# Nanobody design against the Campylobacter copper chaperone PCu(A)C

The target, PCu(A)C: MKKILSLCVLSSFILANEITINDPYVRQTPPNSKTTAFFMEIKNNSDKDVKLIKAQSSLSDTTEIHDHIMENGKKMMVQIPQITIKAHSSAILQPGGMHIMVLNLNQNITQDTKANLTLYFDDNSTIKLENINSKSIKK

The starting nanobody (VHH): EVQLVESGGGVVQPGGSLRLSCVASRIIVATSTMAWYRQTPGNQRDWLATIDFRGSTTYADSVKGRFTVSRDNAKNTVYLQMNSLRPEDTALYYCRDLWTDYWGQGTLVTVSS

The site comprised the target's R27–P31 stretch, a strand running through K74–M77, and a patch around T35, A37 and M101, with H68, P95, G96 and I137 also within reach. Every structure and binding outcome described here was computed rather than measured. Numbering is sequential along each chain, not by an antibody scheme, and residues belong to the nanobody unless marked as the target's. Each round altered the incumbent, the best design so far.

Round 1. T58E/D101A changed a CDR2 threonine that grazed target N32 and a CDR3 aspartate that formed a salt bridge with target R27 and lay against P95. The modelled interface deteriorated sharply. No reliable pose emerged. Losing the charge pair is a plausible cause, though E58 may have contributed.

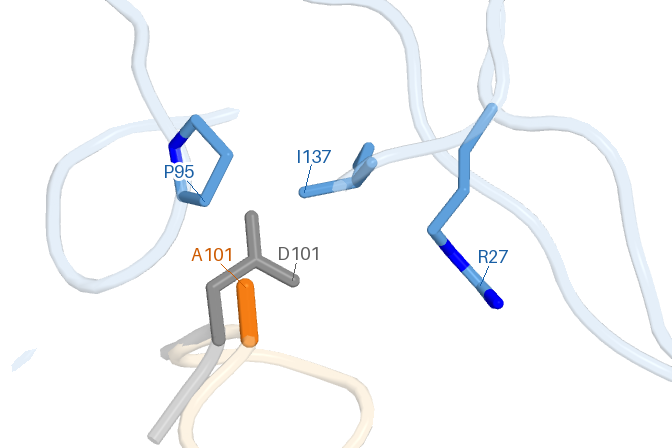
D101A beside target R27, P95 and I137, with the old side chain gray, the new one orange and target residues blue. Only one of the repeated predictions is pictured each time, with dashes for its possible hydrogen bonds; a bond that most other predictions lack is treated as absent in the text.

Round 2. I28T/T57I altered I28 in CDR1, which rested on target K74 and M76 and paired its backbone with K75, and T57 in CDR2, which had no lasting contact. Predicted affinity was higher, and this became the incumbent. T28 gave up target K74 but added a second hydrogen bond to the K75 backbone, while I57 remained unengaged. A hydroxyl beside an exposed strand edge is the likelier explanation.

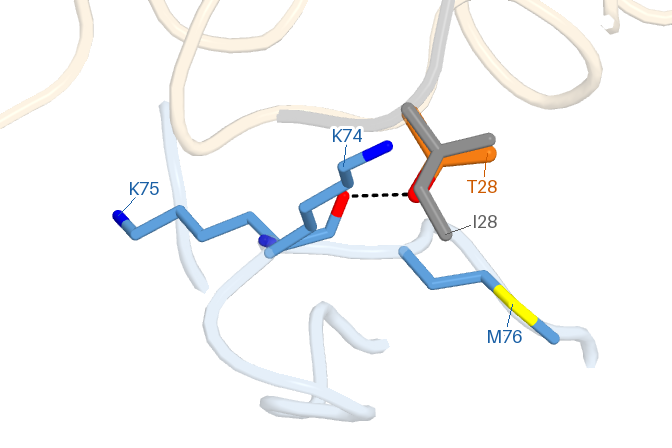
I28T with target K74, K75 and M76.

Round 3. R26K/L98I changed R26 in CDR1, paired backbone to backbone with target K75, and L98 in CDR3, which leaned on target P30 and hydrogen-bonded through its backbone to R27. The pair was predicted to destabilize the complex. Both hydrogen bonds survived, but I98 lost target P30, perhaps because isoleucine branches too near the backbone.

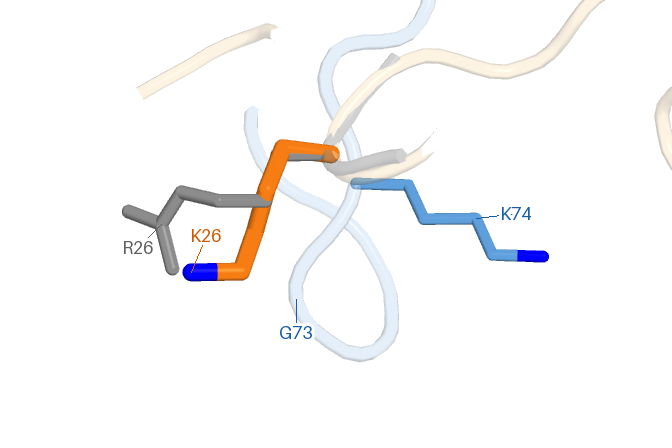
R26K near target G73 and K74.

Round 4. T28I/L98F removed the threonine doubly bonded to target K75 and the leucine against target P30. Predicted affinity hardly moved, and the incumbent stayed. F98 reached target R27, P30 and I137, but I28 lacked the extra hydrogen bond, and R96 lost its bond to the target I137 backbone. Gains and losses may have cancelled.

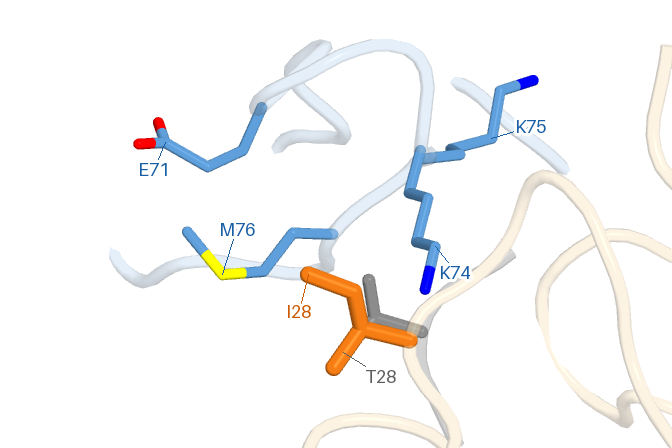
T28I with target E71, K74, K75 and M76.

Round 5. F53L/D101A replaced the CDR2 ring lying on target H66, M77, M101 and L103, along with the aspartate paired with target R27. This was predicted to be severely damaging. The model found no dependable pose. D101A had now featured in two collapses, although a smaller residue at 53 could also have been responsible.

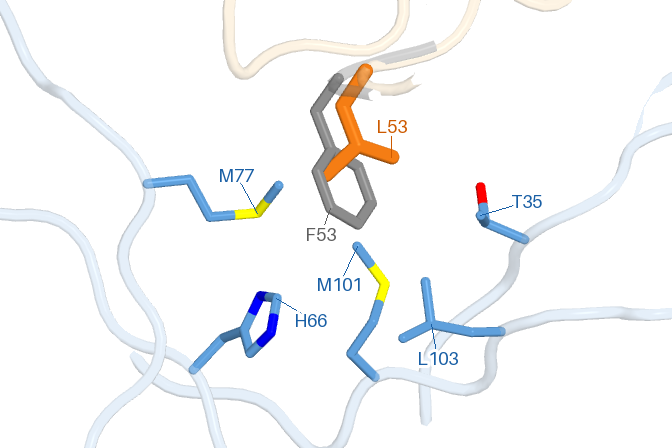
F53L among target T35, H66, M77, M101 and L103.

Round 6. T31I/L98F changed T31 in CDR1, which touched target M76 and M77 and hydrogen-bonded to the M77 backbone, and L98, beside target P30. Predicted affinity was much lower, with no credible pose. Since round 4 had accommodated F98, suspicion fell on I31, which is bulkier than threonine and has no hydroxyl.

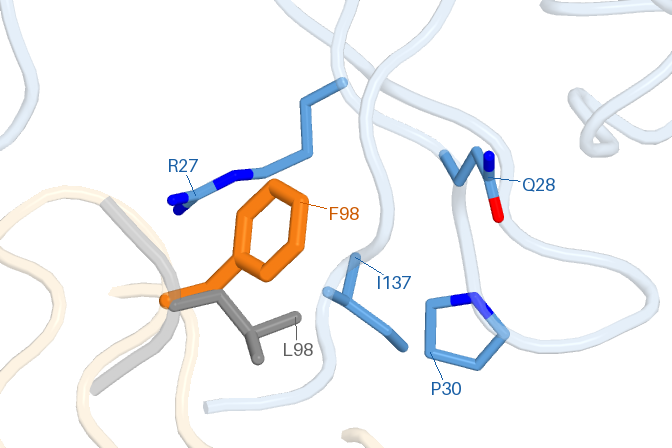
L98F with target R27, Q28, P30 and I137.

Round 7. I27V/T100R shortened a CDR1 residue resting on target K75 and enlarged a CDR3 residue set against target H68 and G96. The modelled interface deteriorated badly, leaving no trustworthy pose. A long, positive arginine near target H68 and K75 seemed a greater disturbance than one missing methyl group.

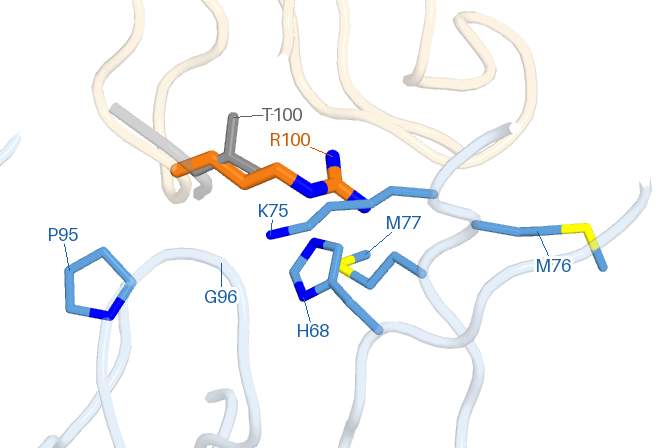
T100R laid onto the earlier design's pose, with target H68, K75, M77, P95 and G96.

Round 8. S56Y/L98F put rings in place of a CDR2 serine that brushed target K34 and the leucine on target P30. The combination was predicted to stabilize the complex and became the incumbent. Y56 lay against target K34, and F98 covered R27 as well as P30. Aromatic faces pack well on proline and along lysine or arginine, so either change could have helped.

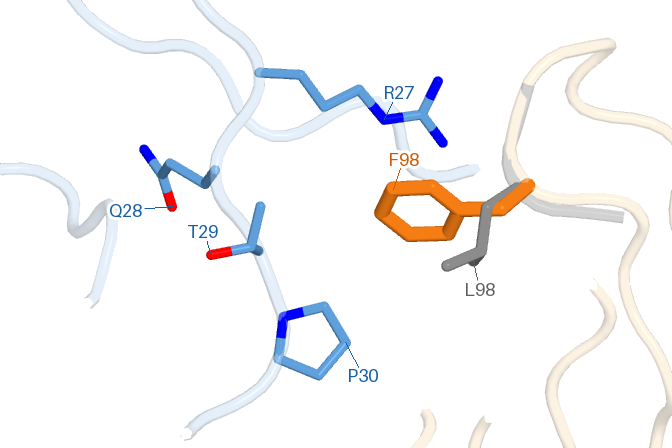
L98F with target R27, Q28, T29 and P30.

Round 9. T100H/Y102H changed two CDR3 residues, one against target H68 and G96, the other just reaching target K75. Predicted affinity fell. H100 kept only target G96, H102 made no persistent contact, and I27 slipped off target K75. The imidazole may have been too large for the threonine's place.

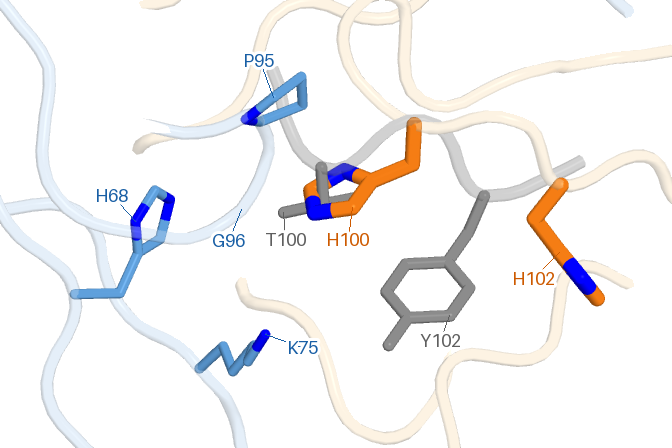
T100H/Y102H with target H68, K75, P95 and G96.

Round 10. R26A/W99F trimmed R26, whose backbone bound target K75, and W99 in CDR3, which spanned target R27, T35–A37, M77 and M101 and paired its backbone with G96. Both were predicted to be tolerated, without displacing the incumbent. F99 lost target R27 and M77, but both backbone pairings persisted, suggesting that these mattered more than side-chain size.

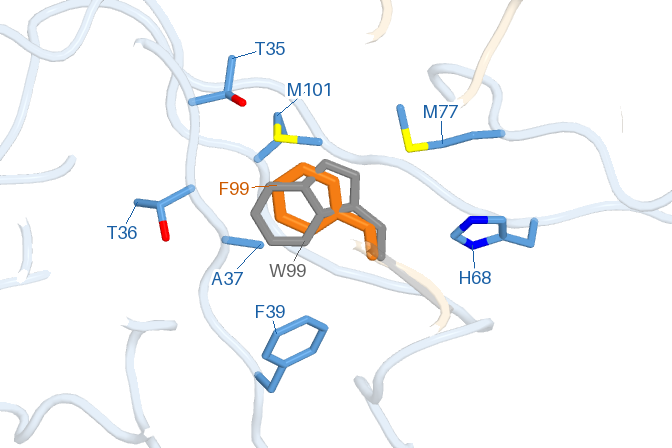
W99F among target T35, T36, A37, F39, M77 and M101.

Round 11. T31S/R96Y changed T31, which touched target M76 and bonded to the M77 backbone, and R96 in CDR3, which touched and hydrogen-bonded to target I137 while sitting near the like-charged R27. The modelled interface improved greatly, giving a new incumbent. S31 kept the hydrogen bond and settled on target M77. Y96 retained the packing on target I137, while framework Y37 gained target I137 and K139, and R45 gained K139. Relieving charge repulsion probably helped, though neither change was tested alone.

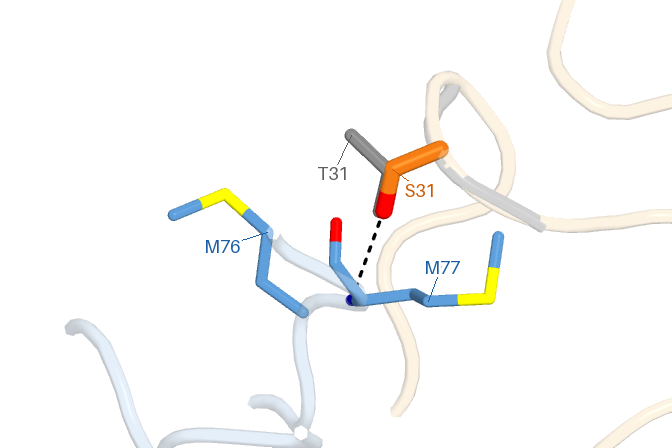
T31S with target M76 and M77.

Round 12. Y56S/W99N removed the ring on target K34 and the tryptophan covering target R27, T36, A37, F39, M77 and M101. Predicted affinity was about level, and the incumbent stood. S56 only skimmed target K34, and I27 and T100 lost their packing. N99 kept the backbone pairing with target G96 and added a hydrogen bond to H68, which hardly explains why so much lost contact cost so little.

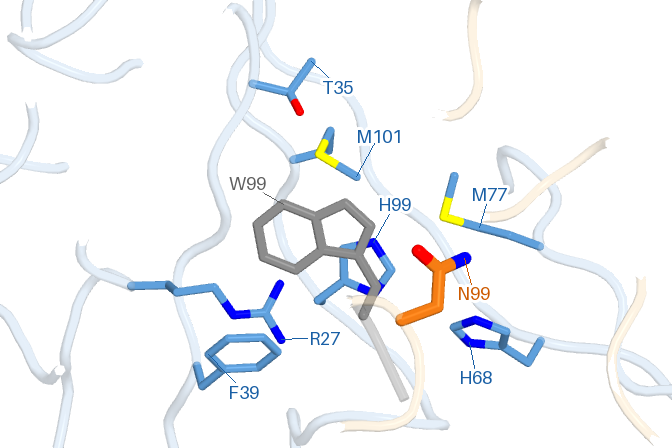
W99N with target R27, F39, H68, M77 and M101.

Round 13. R26W/W99M changed the arginine paired with target K75 and the tryptophan spread over the target M101 patch. The modelled interface neither improved nor deteriorated, and the changes were not kept. W26 reached target M70, M99 held target M77 and M101, and both backbone pairings remained. Target R27 lost the D101 salt bridge and the F98 packing but gained a hydrogen bond from Y96, so the salt bridge appeared dispensable here.

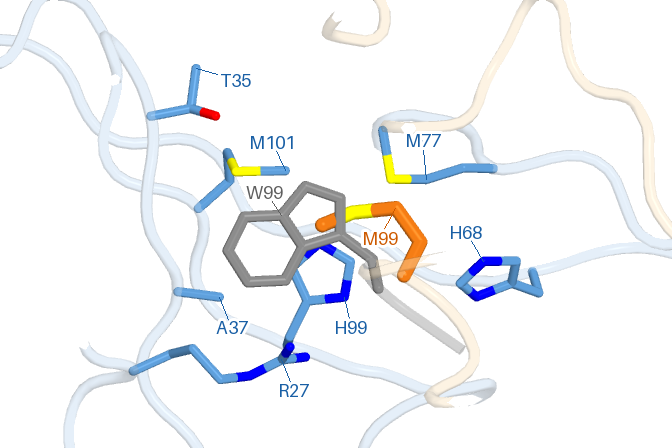
W99M with target R27, A37, H68, M77 and M101.

Round 14. D52T/F98L altered a CDR2 aspartate at the fringe of target K34 and T35, and the ring on target R27, P30 and I137. The pair was predicted to be damaging. T52 only grazed target S33, and L98 packed on target P30 alone. Other contacts rearranged, with R54 trading a hydrogen bond to target N104 for a salt bridge to E64. The loss fitted a preference for phenylalanine at 98, though D52T may have shared the blame.

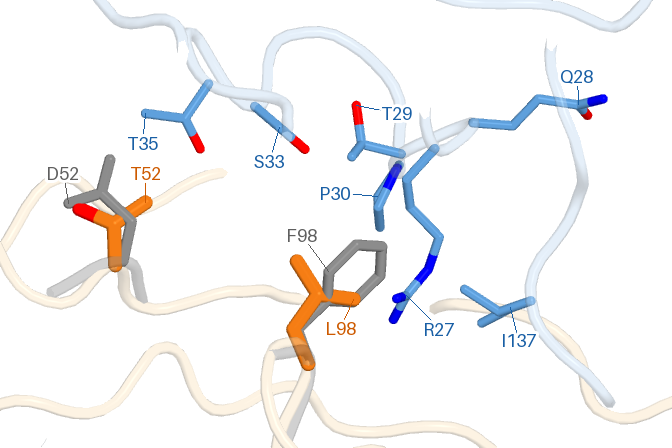
D52T/F98L with target R27, P30, S33, T35 and I137.

Round 15. D52L/T100L placed leucines at the aspartate bordering target K34 and T35 and the threonine on target H68 and G96. Predicted affinity dropped steeply. L52 gained target T35, but L100 made only glancing contacts, I27 left target K75, and Y37 and R45 left target K139. A larger residue at 100 may again have disturbed the fit, or the aspartate's charge may have been missed.

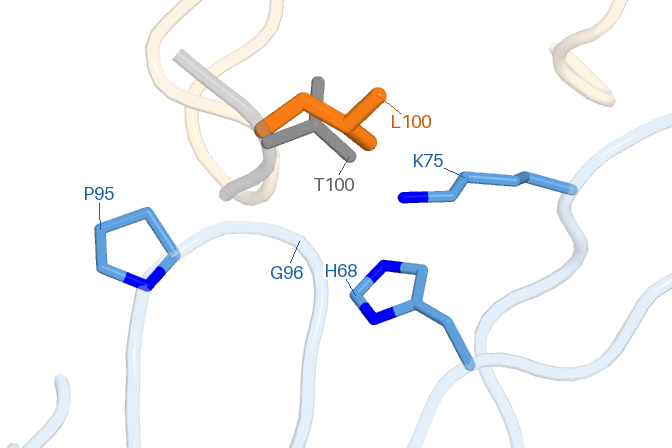
T100L with target H68, K75, P95 and G96.

Round 16. R26L/F53D changed the residue paired with target K75 and the ring on target T35, H66, M77, M101 and L103. The modelled interface deteriorated. L26 preserved the backbone bond, whereas D53 held no stable contact and R54 came off target L103. A short carboxylate is presumably a poor match for this largely hydrophobic patch.

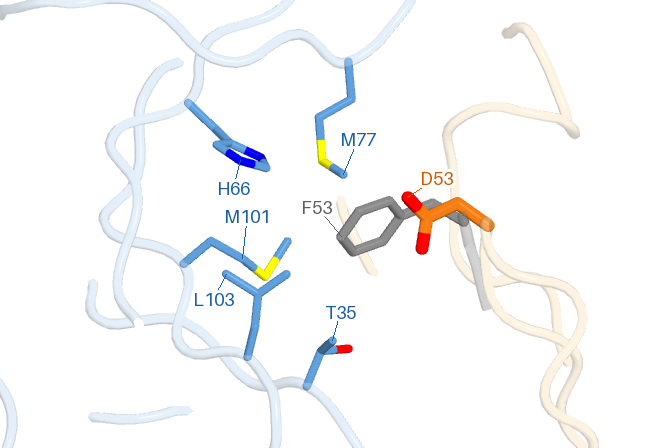
F53D among target T35, H66, M77, M101 and L103.

Round 17. R26Q/I27V changed two CDR1 neighbours, one hydrogen-bonded to target K75 and the other resting on it. They were predicted to be tolerated but brought no gain. Both contacts remained, which pointed to T100R as the main problem in round 7.

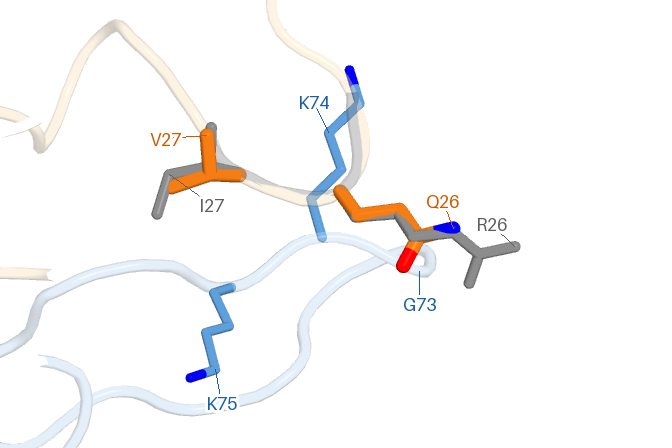
R26Q/I27V with target G73, K74 and K75.

The best design came from round 11. It carried I28T, T31S, S56Y, T57I, R96Y and L98F, and its confidently modelled interface was far better than the starting one.

Its sequence: EVQLVESGGGVVQPGGSLRLSCVASRITVASSTMAWYRQTPGNQRDWLATIDFRGYITYADSVKGRFTVSRDNAKNTVYLQMNSLRPEDTALYYCYDFWTDYWGQGTLVTVSS

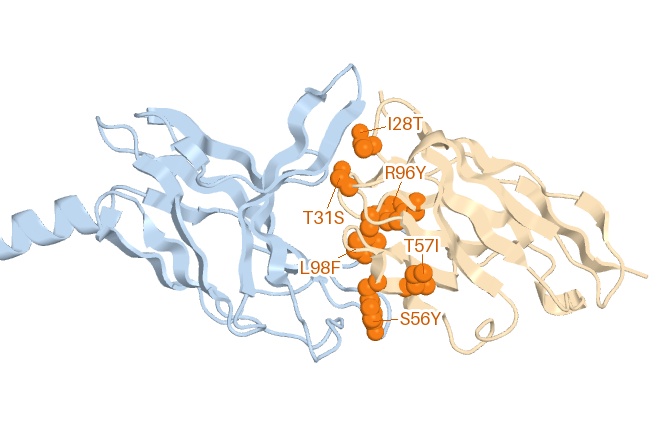
The final complex, with the target pale blue, the nanobody pale orange and the side chains that differ from the start as orange spheres.

The predictions favor a CDR1 that hydrogen-bonds along the target's K75–M77 backbone, with threonine at 28 and a small hydroxyl side chain at 31. They favor phenylalanine at 53 on the target's M77/M101/L103 patch, phenylalanine at 98 over target R27 and P30, and an uncharged tyrosine at 96 against target I137, with the framework reaching target K139. Positions 26 and 99 accepted varied side chains while keeping their backbone bonds, and the tyrosine at 56 appeared optional.

They argue for keeping a compact threonine at 100 and, less firmly, the aspartates at 52 and 101. The things to avoid are isoleucine at 31 or 98, leucine or aspartate at 53, bulk at 100, and positive charge beside target R27. Because the changes came in pairs, each of these preferences is an inference.